# Tuning a helical minibinder against a terpene synthase domain

A phenylalanine sits partway along one of the target's helices, with a methionine one turn before it and a leucine one turn after. It belongs to a largely helical, hydrophobic site on a terpene synthase metal-binding domain-containing protein from Pentapetalae, of which the sequence here may be a single domain.

Target sequence: MANDDMYDTYGSLDEVELFTDAVKRWDTGAMVKLPCYMQICYLAMFNFGNDLAYYDLKIHGLNLLSNIKNEVANNVLGYFEFFLFL

Starting design, an 89-residue minibinder: PPPLPRPGETEEERRARRRRIAESPEFIRFFILLTKFLLLRASEALIRGRDLNEVPERDIDDALENGPPDMREEAEELARRVRAARAAR

The predicted pose of the binder on its target:
Amino acid sequence: MANDDMYDTYGSLDEVELFTDAVKRWDTGAMVKLPCYMQICYLAMFNFGNDLAYYDLKIHGLNLLSNIKNEVANNVLGYFEFFLFL
Amino acid sequence: PPPLPRPGETEEERRARRRRIAESPEFIRFFILLTKFLLLRASEALIRGRDLNEVPERDIDDALENGPPDMREEAEELARRVRAARAAR
């Protein structure tokens, strides 16, 4: 645990960065440092992204896994940035 | 809780409120559903920019029959896009 201050001004932003880094690694071991609510989100995206990449490959002959991972990371960042304004 | 910062709210109170929202089942469900929708749209956009005639119809049918069942409806939509692109050529 890199920082024990639960009231850190940038705590939510740090967690978004951890989630984005986990997406770049793209394995179930990557989520262990995440809070539970982010682990739920990560696992859902990991499973769905893999299923989508399977169908993209088998139906369209396209290996889009890296594009899917980038889109997951971008969506996470965008939604937490929007949430931080609220 | 309201979506905007409240007058007189401390930064600690704002962070706690944001945390409660982010941890709520409603937010988690919304985030997952919206992200799945956006991923399907991104896949569709990438597919439109590519030549899709490489995969035989039988292999598409086999993938739909034997692939992950939880995503079959979405996969059928993906296959529809391939077939529409072929028809437009």
């Amino acid at each position: 645990m890199a920082n024990d201050d639960m009231y850190d001004t940038y705590g939510s932003l740090d967690e978004v960065e951890l989630f984005t880094d986990a997406v770049k690694r793209w394995d179930t071991g990557a989520m262990v440092k995440l809070p539970c609510y982010m682990q739920i989100c990560y696992l859902a995206m990991f499973n769905f992204g893999n299923d989508l990449a399977y169908y993209d490959l088998k139906i369209h002959g396209l290996n889009l896994l890296s594009n899917i991972k980038n889109e997951v990371a971008n969506n996470v960042l965008g939604y937490f940035e929007f949430f931080l304004f609220l | 809780p309201p979506p905007l910062p409240r007058p007189g709210e401390t930064e600690e109170e704002r962070r706690a409120r944001r945390r409660r929202i982010a941890e709520s089942p409603e937010f988690i469900r919304f985030f997952i559903l919206l992200t799945k929708f956006l991923l399907l749209r991104a896949s569709e956009a990438l597919i439109r920019g590519r030549d899709l005639n490489e995969v035989p119809e039988r292999d598409i049918d086999d993938a739909l029959e034997n692939g992950p069942p939880d995503m079959r409806e979405e996969a059928e939509e993906l296959a529809r896009r391939v077939r529409a692109a072929r028809a437009a050529r």

Every structure and outcome here comes from computer prediction, and none from a laboratory measurement.

The binder's first helix lies against the target's Y37, F83 and L84. Its second crosses that phenylalanine, the target's F48, while its third and fourth helices and the loop between them meet the target's D51 to H60 stretch. Substitutions always refer to the binder, and each variant is compared with the working design, the best one so far.

## 1. L64M and P68D

L64M with P68D is predicted to diminish binding sharply, leaving no reliable bound structure. The binder's L64 only grazes the target, but loop residue P68 rests on the target's D51, Y54 and Y55 and makes a backbone hydrogen bond to Y55. Aspartate would put like charge beside D51, a plausible cause that the pair cannot isolate.

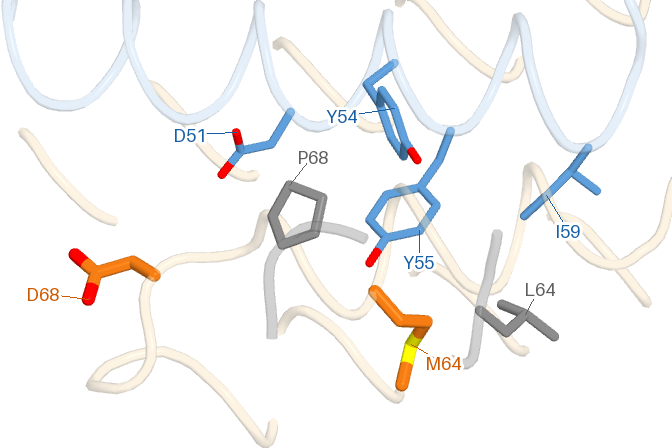
P68D and L64M are overlaid on the earlier pose near target D51, Y54, Y55 and I59, with old side chains gray, new ones orange and target residues blue. These views use one predicted model apiece and draw its polar contacts as dashes; only those that persist from model to model count as bonds in the text.

## 2. A22P, E23H and L40I

The variant with A22P, E23H and L40I comes out far behind in the prediction, and its placement is uncertain. In the working design, A22 meets the target's Y37 and F83, E23 meets Y37, and L40 meets F48. Proline lacks the backbone hydrogen a helix relies on, so it may distort helix 1.

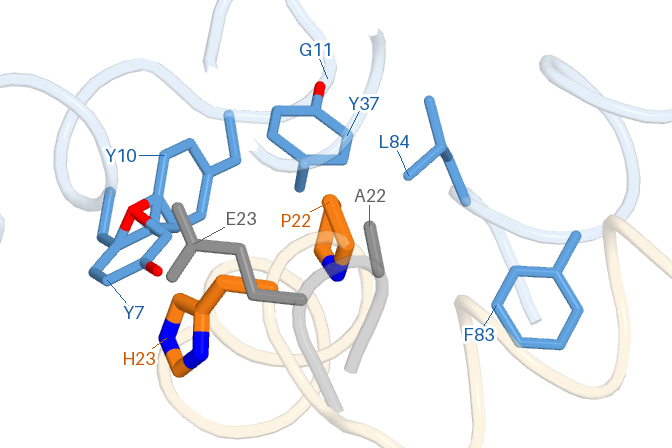
A22P and E23H are shown with target residues including Y37, F83 and L84.

## 3. I28L and L46F

For I28L and L46F, the predicted effect is strongly negative, with no convincing complex. Both sit on helix 2, I28 against the target's Y37 and L46 against its L64 and N67. The replacements stay hydrophobic, which suggests that branching or bulk matters at one or both positions.

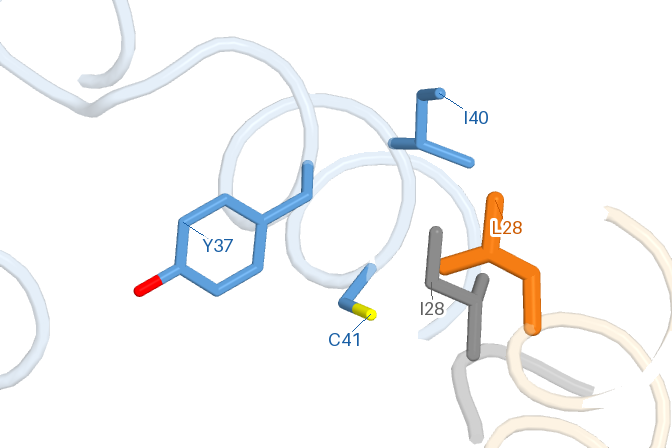
I28L is shown beside target Y37, I40 and C41.

## 4. P3I and A22H

P3I plus A22H falls far behind in the prediction and yields no trustworthy pose. The binder's P3, in the opening loop, touches the target's L86, and A22 lies against its Y37 and F83. Histidine may crowd those rings, although P3I could also contribute.

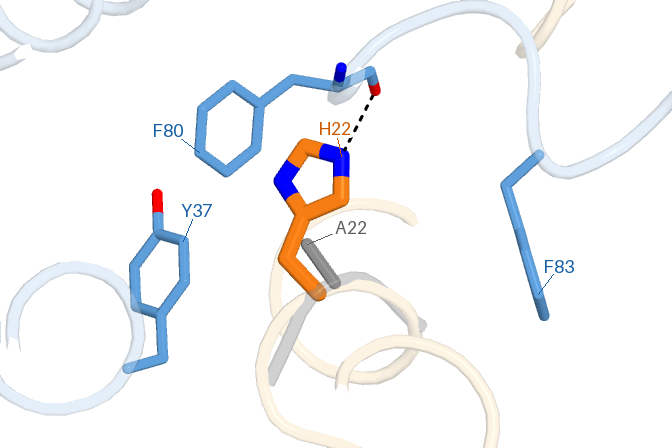
A22H is shown with target Y37, F80 and F83.

## 5. R17Y and F31R

R17Y and F31R are predicted to weaken binding greatly, and the binder's position becomes unclear. Its R17 scarcely reaches the target's L86, whereas F31 on helix 2 nestles among the target's C41, V76 and Y79. Burying a charge in that nonpolar patch is the likelier problem.

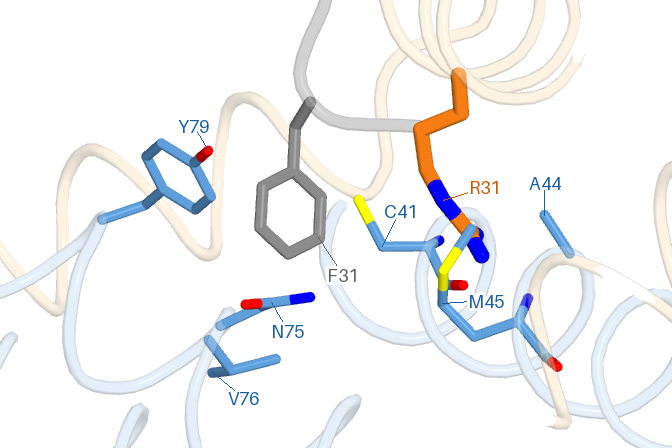
F31R is overlaid on the earlier pose among target residues including C41, V76 and Y79.

## 6. P3W, L4F and L39Y

Combining P3W, L4F and L39Y has a large negative predicted effect, with no dependable docking. The binder's P3 and, faintly, L4 touch the target's L86. Its L39 sits mid-interface among the target's F48, I68, E71 and V72, where a rigid ring with a polar tip may not fit.

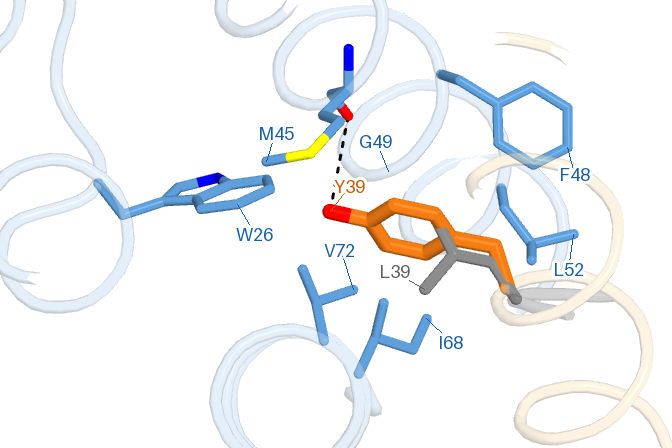
L39Y is shown among target residues including F48, L52, I68 and V72.

## 7. E23L and A75W

E23L with A75W comes out well behind in the prediction, without a credible bound arrangement. The binder's E23 lies on the target's Y37, and A75, on helix 4, lies on its Y55. Tryptophan needs far more room than alanine, so a clash is possible. Extra hydrophobicity alone does not appear to help.

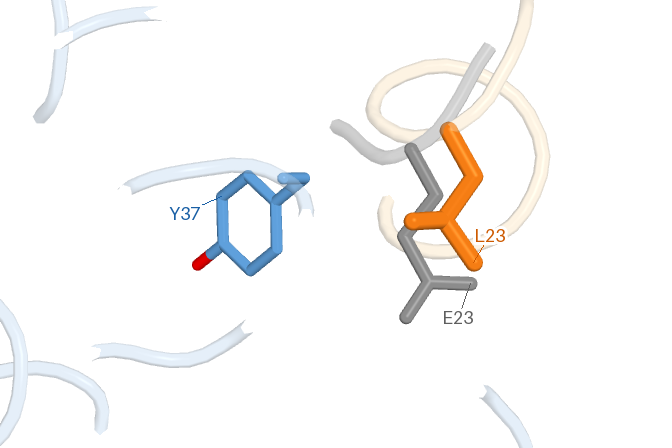
E23L is shown next to target Y37.

## 8. R14I, L39K and R72A

R14I, L39K and R72A are predicted to diminish binding severely, and no pose is well supported. Isoleucine cannot make the binder's R14 hydrogen bond to the target's L84 backbone, while R72 only brushes the target's Y55. Lysine brings charge into the pocket by the target's F48, I68 and V72. Alongside variant 6, this hints that position 39 prefers a compact nonpolar side chain.

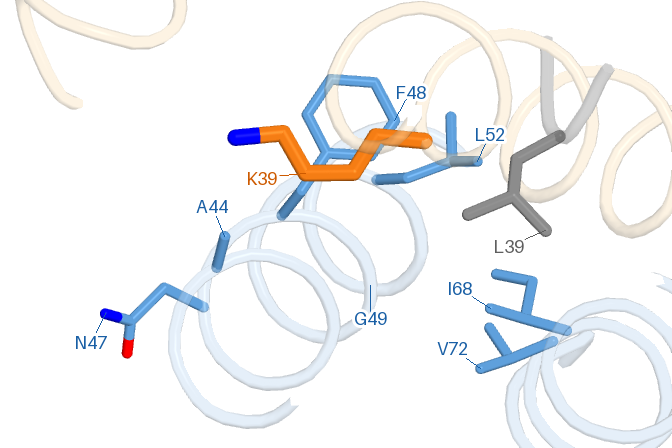
L39K is overlaid on the earlier pose among target residues including F48, I68 and V72.

## 9. R17L, P68E and L78K

With R17L, P68E and L78K, the prediction is far poorer and the complex is ill defined. The binder's R17 is peripheral, and L78 leans on the target's H60. As in variant 1, an acid replaces the proline beside the target's D51, so repulsion or lost loop rigidity could explain both results.

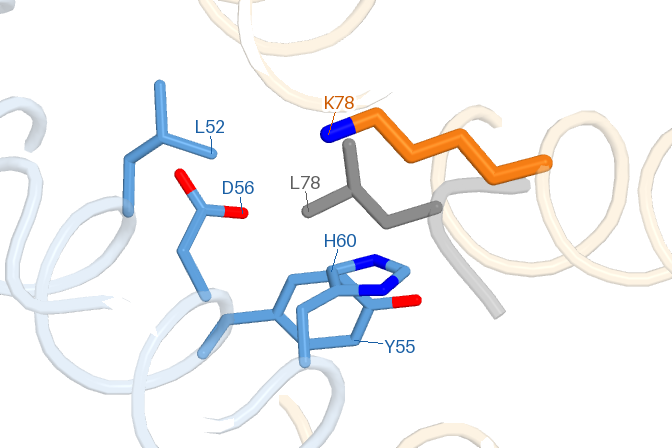
L78K is shown with target L52, Y55, D56 and H60.

## 10. I21Y, I47V and L52K

The predicted effect of I21Y, I47V and L52K is heavily negative, with no settled binding mode. The binder's I21 contacts the target's F83, its I47 contacts H60 and L62, and its L52 contacts H60. One nonpolar side chain grows, one shrinks and one gains charge, and their effects cannot be separated.

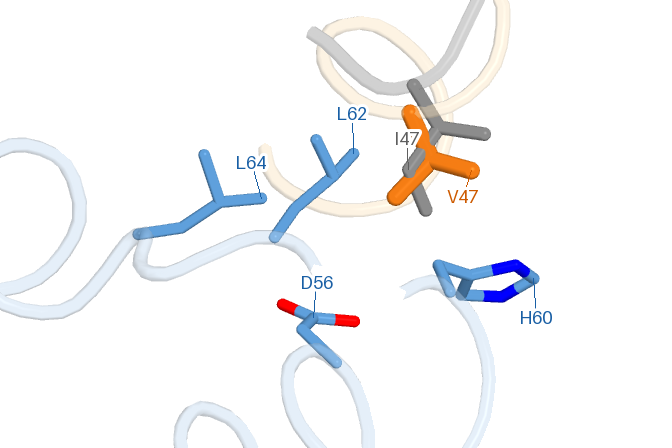
I47V is shown near target D56, H60, L62 and L64.

## 11. R48E and I60V

R48E with I60V is predicted to boost binding. Binder position 48 has no lasting target contact with either side chain, and valine at 60 gives up isoleucine's contact with the target's I59. The pose shifts, however: the binder's T35 now meets the target's N75, and L78, formerly on the target's H60, meets its F82.

The gain probably comes from this rearrangement, though the contacts do not reveal which substitution drives it. Both are carried into the new working design.

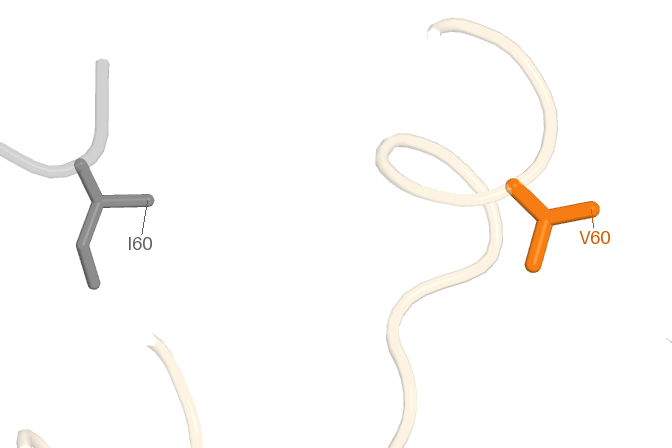
I60V is shown with the old binder overlaid on the new pose and no target residue close enough to draw.

## 12. E12A, N53R and P56I

E12A, N53R and P56I come out behind in the prediction. None of the original residues holds a steady target contact. Now R53 forms a salt bridge with the target's E71, and I56 lies against its E71 and N75.

The pose moves again. Helix 1 gains contacts with the target's Y37 and F85, but the binder's A22, I28 and F31 part from the target's F83, Y37 and N75, respectively. These losses may outweigh the gains.

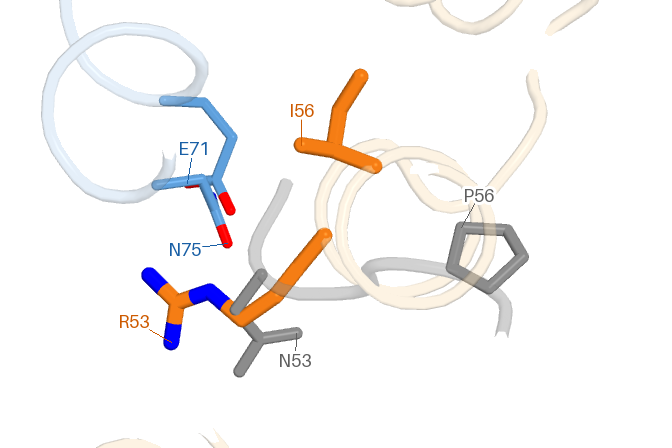
P56I and N53R are shown near target E71 and N75, with the old binder overlaid on the new pose.

## 13. F31L, I32L and V82Y

F31L, I32L and V82Y are predicted to reduce binding substantially. The binder's L32 keeps isoleucine's contacts with the target's C41, A44 and M45. L31 retains the target's Y79 and reaches F80, but leaves N75 and V76. Tyrosine at 82 finds no steady partner, and the binder's T35 also loses the target's N75. Leucine may be too small to fill the space that F31 occupies.

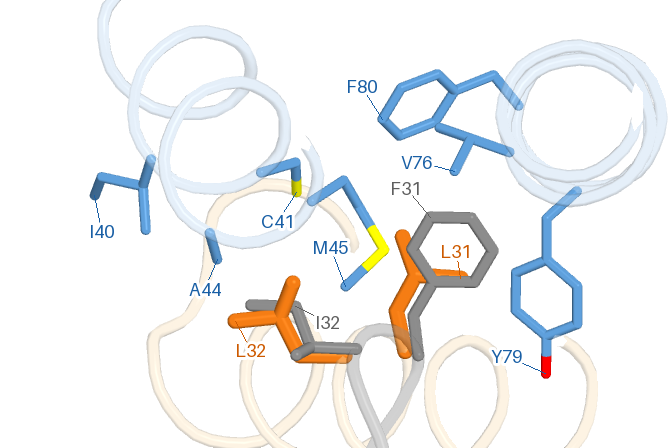
F31L and I32L are shown among target residues including C41, M45, V76, Y79 and F80.

## 14. K36R, S43R and R89Q

K36R, S43R and R89Q land far behind in the prediction, with no reliable placement. The binder's K36 lies on the target's F48, and R89 forms a salt bridge with its E71 that glutamine cannot make. S43 touches the target's L52 and hydrogen-bonds to D56. Arginine suits that acid in charge but may be too long for the gap.

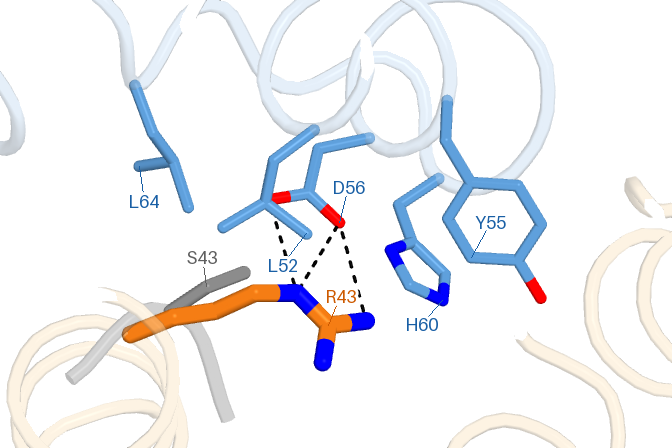
S43R is shown with target residues including L52, D56 and H60.

## 15. E12A and P56I

E12A and P56I have a strongly negative predicted effect. Neither position touches the target steadily, before or after. Yet the binder's R18 loses its hydrogen bond to the target's L86 backbone, F31 leaves the target's N75, and R89 loses its salt bridge to the target's E71.

Removing a loop proline may disturb the binder's shape. Variant 12 differs only by N53R and suffers less, so that arginine appears to soften the loss.

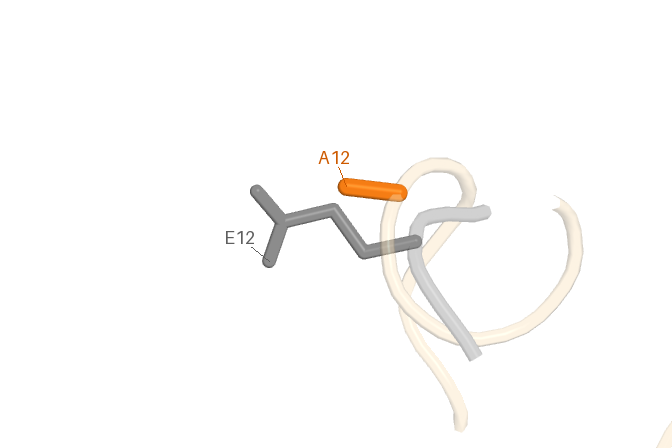
E12A is shown with the old binder overlaid on the new pose and no target residue within drawing range.

## 16. R19K, I28L and S43L

R19K, I28L and S43L are predicted to diminish binding greatly, leaving the pose in doubt. Lysine keeps the charge with which R19 pairs with the target's E15. I28L, beside the target's Y37, recurs from variant 3, again with other changes. S43L removes the hydroxyl that bonds to the target's D56 and, like arginine, may overfill that spot.

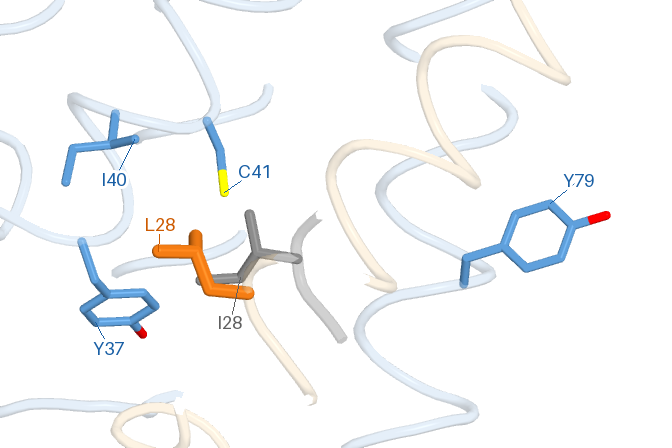
I28L is shown with target Y37, I40, C41 and Y79.

## 17. I32M, R81Y and V82A

The I32M, R81Y and V82A variant comes out behind in the prediction. Y81 keeps the target's F82, trades F85 for G78 and L86, and hydrogen-bonds to the target's E81. Meanwhile, M32 loses the target's M45, and A82 no longer grazes its N75. The binder's R18 and L39 also part from the target's L86 and I68, respectively. The tyrosine's gains seem insufficient to offset these scattered losses.

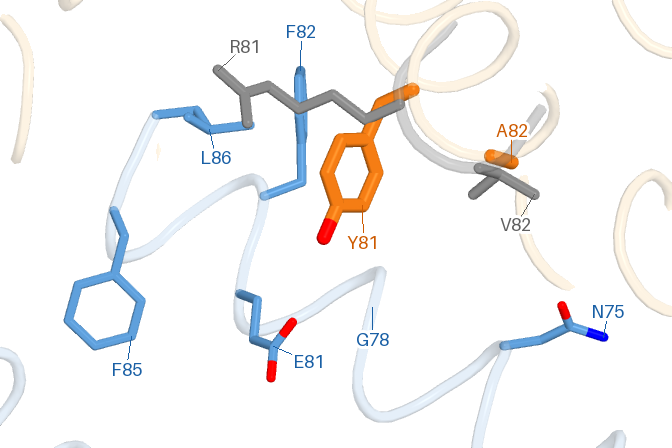
R81Y and V82A are shown near target N75, G78, E81, F82, F85 and L86.

## 18. E12A, L38V and V82I

E12A, L38V and V82I come out ahead in the prediction. Binder position 12 stays clear of the target. L38 on helix 2 and V82 on helix 4 only skim the target's N75, whereas V38 and I82 both rest against it.

Shortening one side chain while lengthening the other plausibly improves the fit, though neither is tested alone. All three substitutions join the working design. Since E12A is tolerated here, P56I looks the likelier liability in variants 12 and 15.

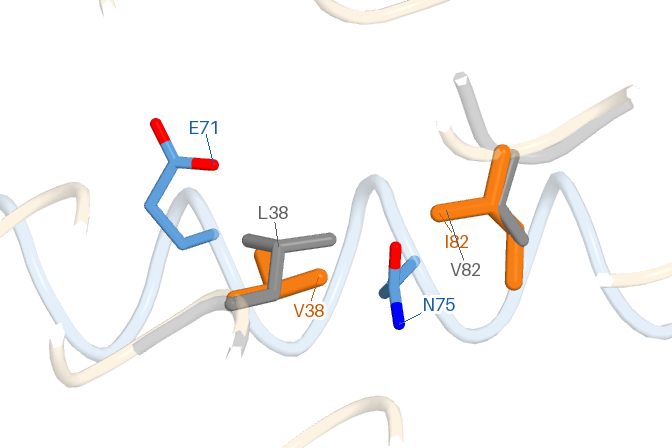
L38V and V82I are shown beside target E71 and N75.

## 19. R15I, R18E and I32K

For R15I, R18E and I32K, the predicted effect is strongly negative, and no convincing complex emerges. The binder's R15 has no steady contact, but R18 donates hydrogen bonds to the backbone of the target's F83, L84 and L86, which glutamate cannot do. I32K puts charge against the target's C41 and A44. Either change could be costly, and the working design stands.

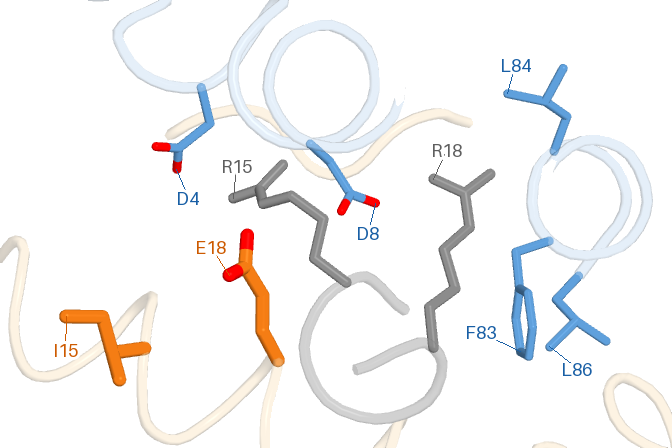
R18E and R15I are overlaid on the earlier pose near target D4, D8, F83, L84 and L86.

## The resulting design

Variant 18 is the best overall, carrying E12A, L38V, R48E, I60V and V82I. It is predicted to bind far better than the start, and its interface is modelled with confidence.

Final sequence: PPPLPRPGETEAERRARRRRIAESPEFIRFFILLTKFVLLRASEALIEGRDLNEVPERDVDDALENGPPDMREEAEELARRIRAARAAR

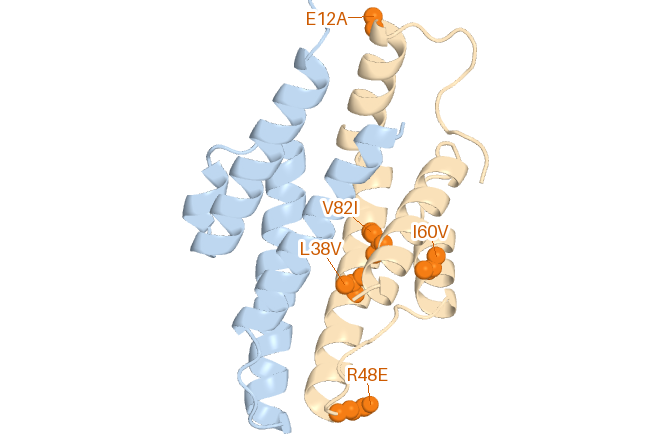
The whole final complex is shown with the target pale blue, the binder pale orange and the side chains that differ from the start as orange spheres.

## What the predictions favor

Because every variant combines substitutions, these preferences are inferences. The predictions favor a nonpolar face on binder helix 2: phenylalanine at 31 against the target's V76 and Y79, isoleucine at 28 by Y37 and at 32 by C41 and A44, and leucine at 39 among F48, I68 and V72. Small residues suit binder position 22, by the target's F83, and position 43, where serine bonds to the target's D56.

Around the target's N75, the favored arrangement uses the binder's T35 as a hydrogen-bond partner and V38 and I82 for packing, with helix 4 also resting on the target's F82. Arginines secure the edges: the binder's R14 and R18 hold the target's C-terminal backbone, R19 pairs with its E15, and R86 and R89 pair with its E71.

The predictions argue against charge at binder positions 31, 32 and 39, bulk at 22 and 43, proline within helix 1, and loss of the loop proline at 56. They also disfavor adding contacts at the rim when established ones along helix 2 are lost in exchange.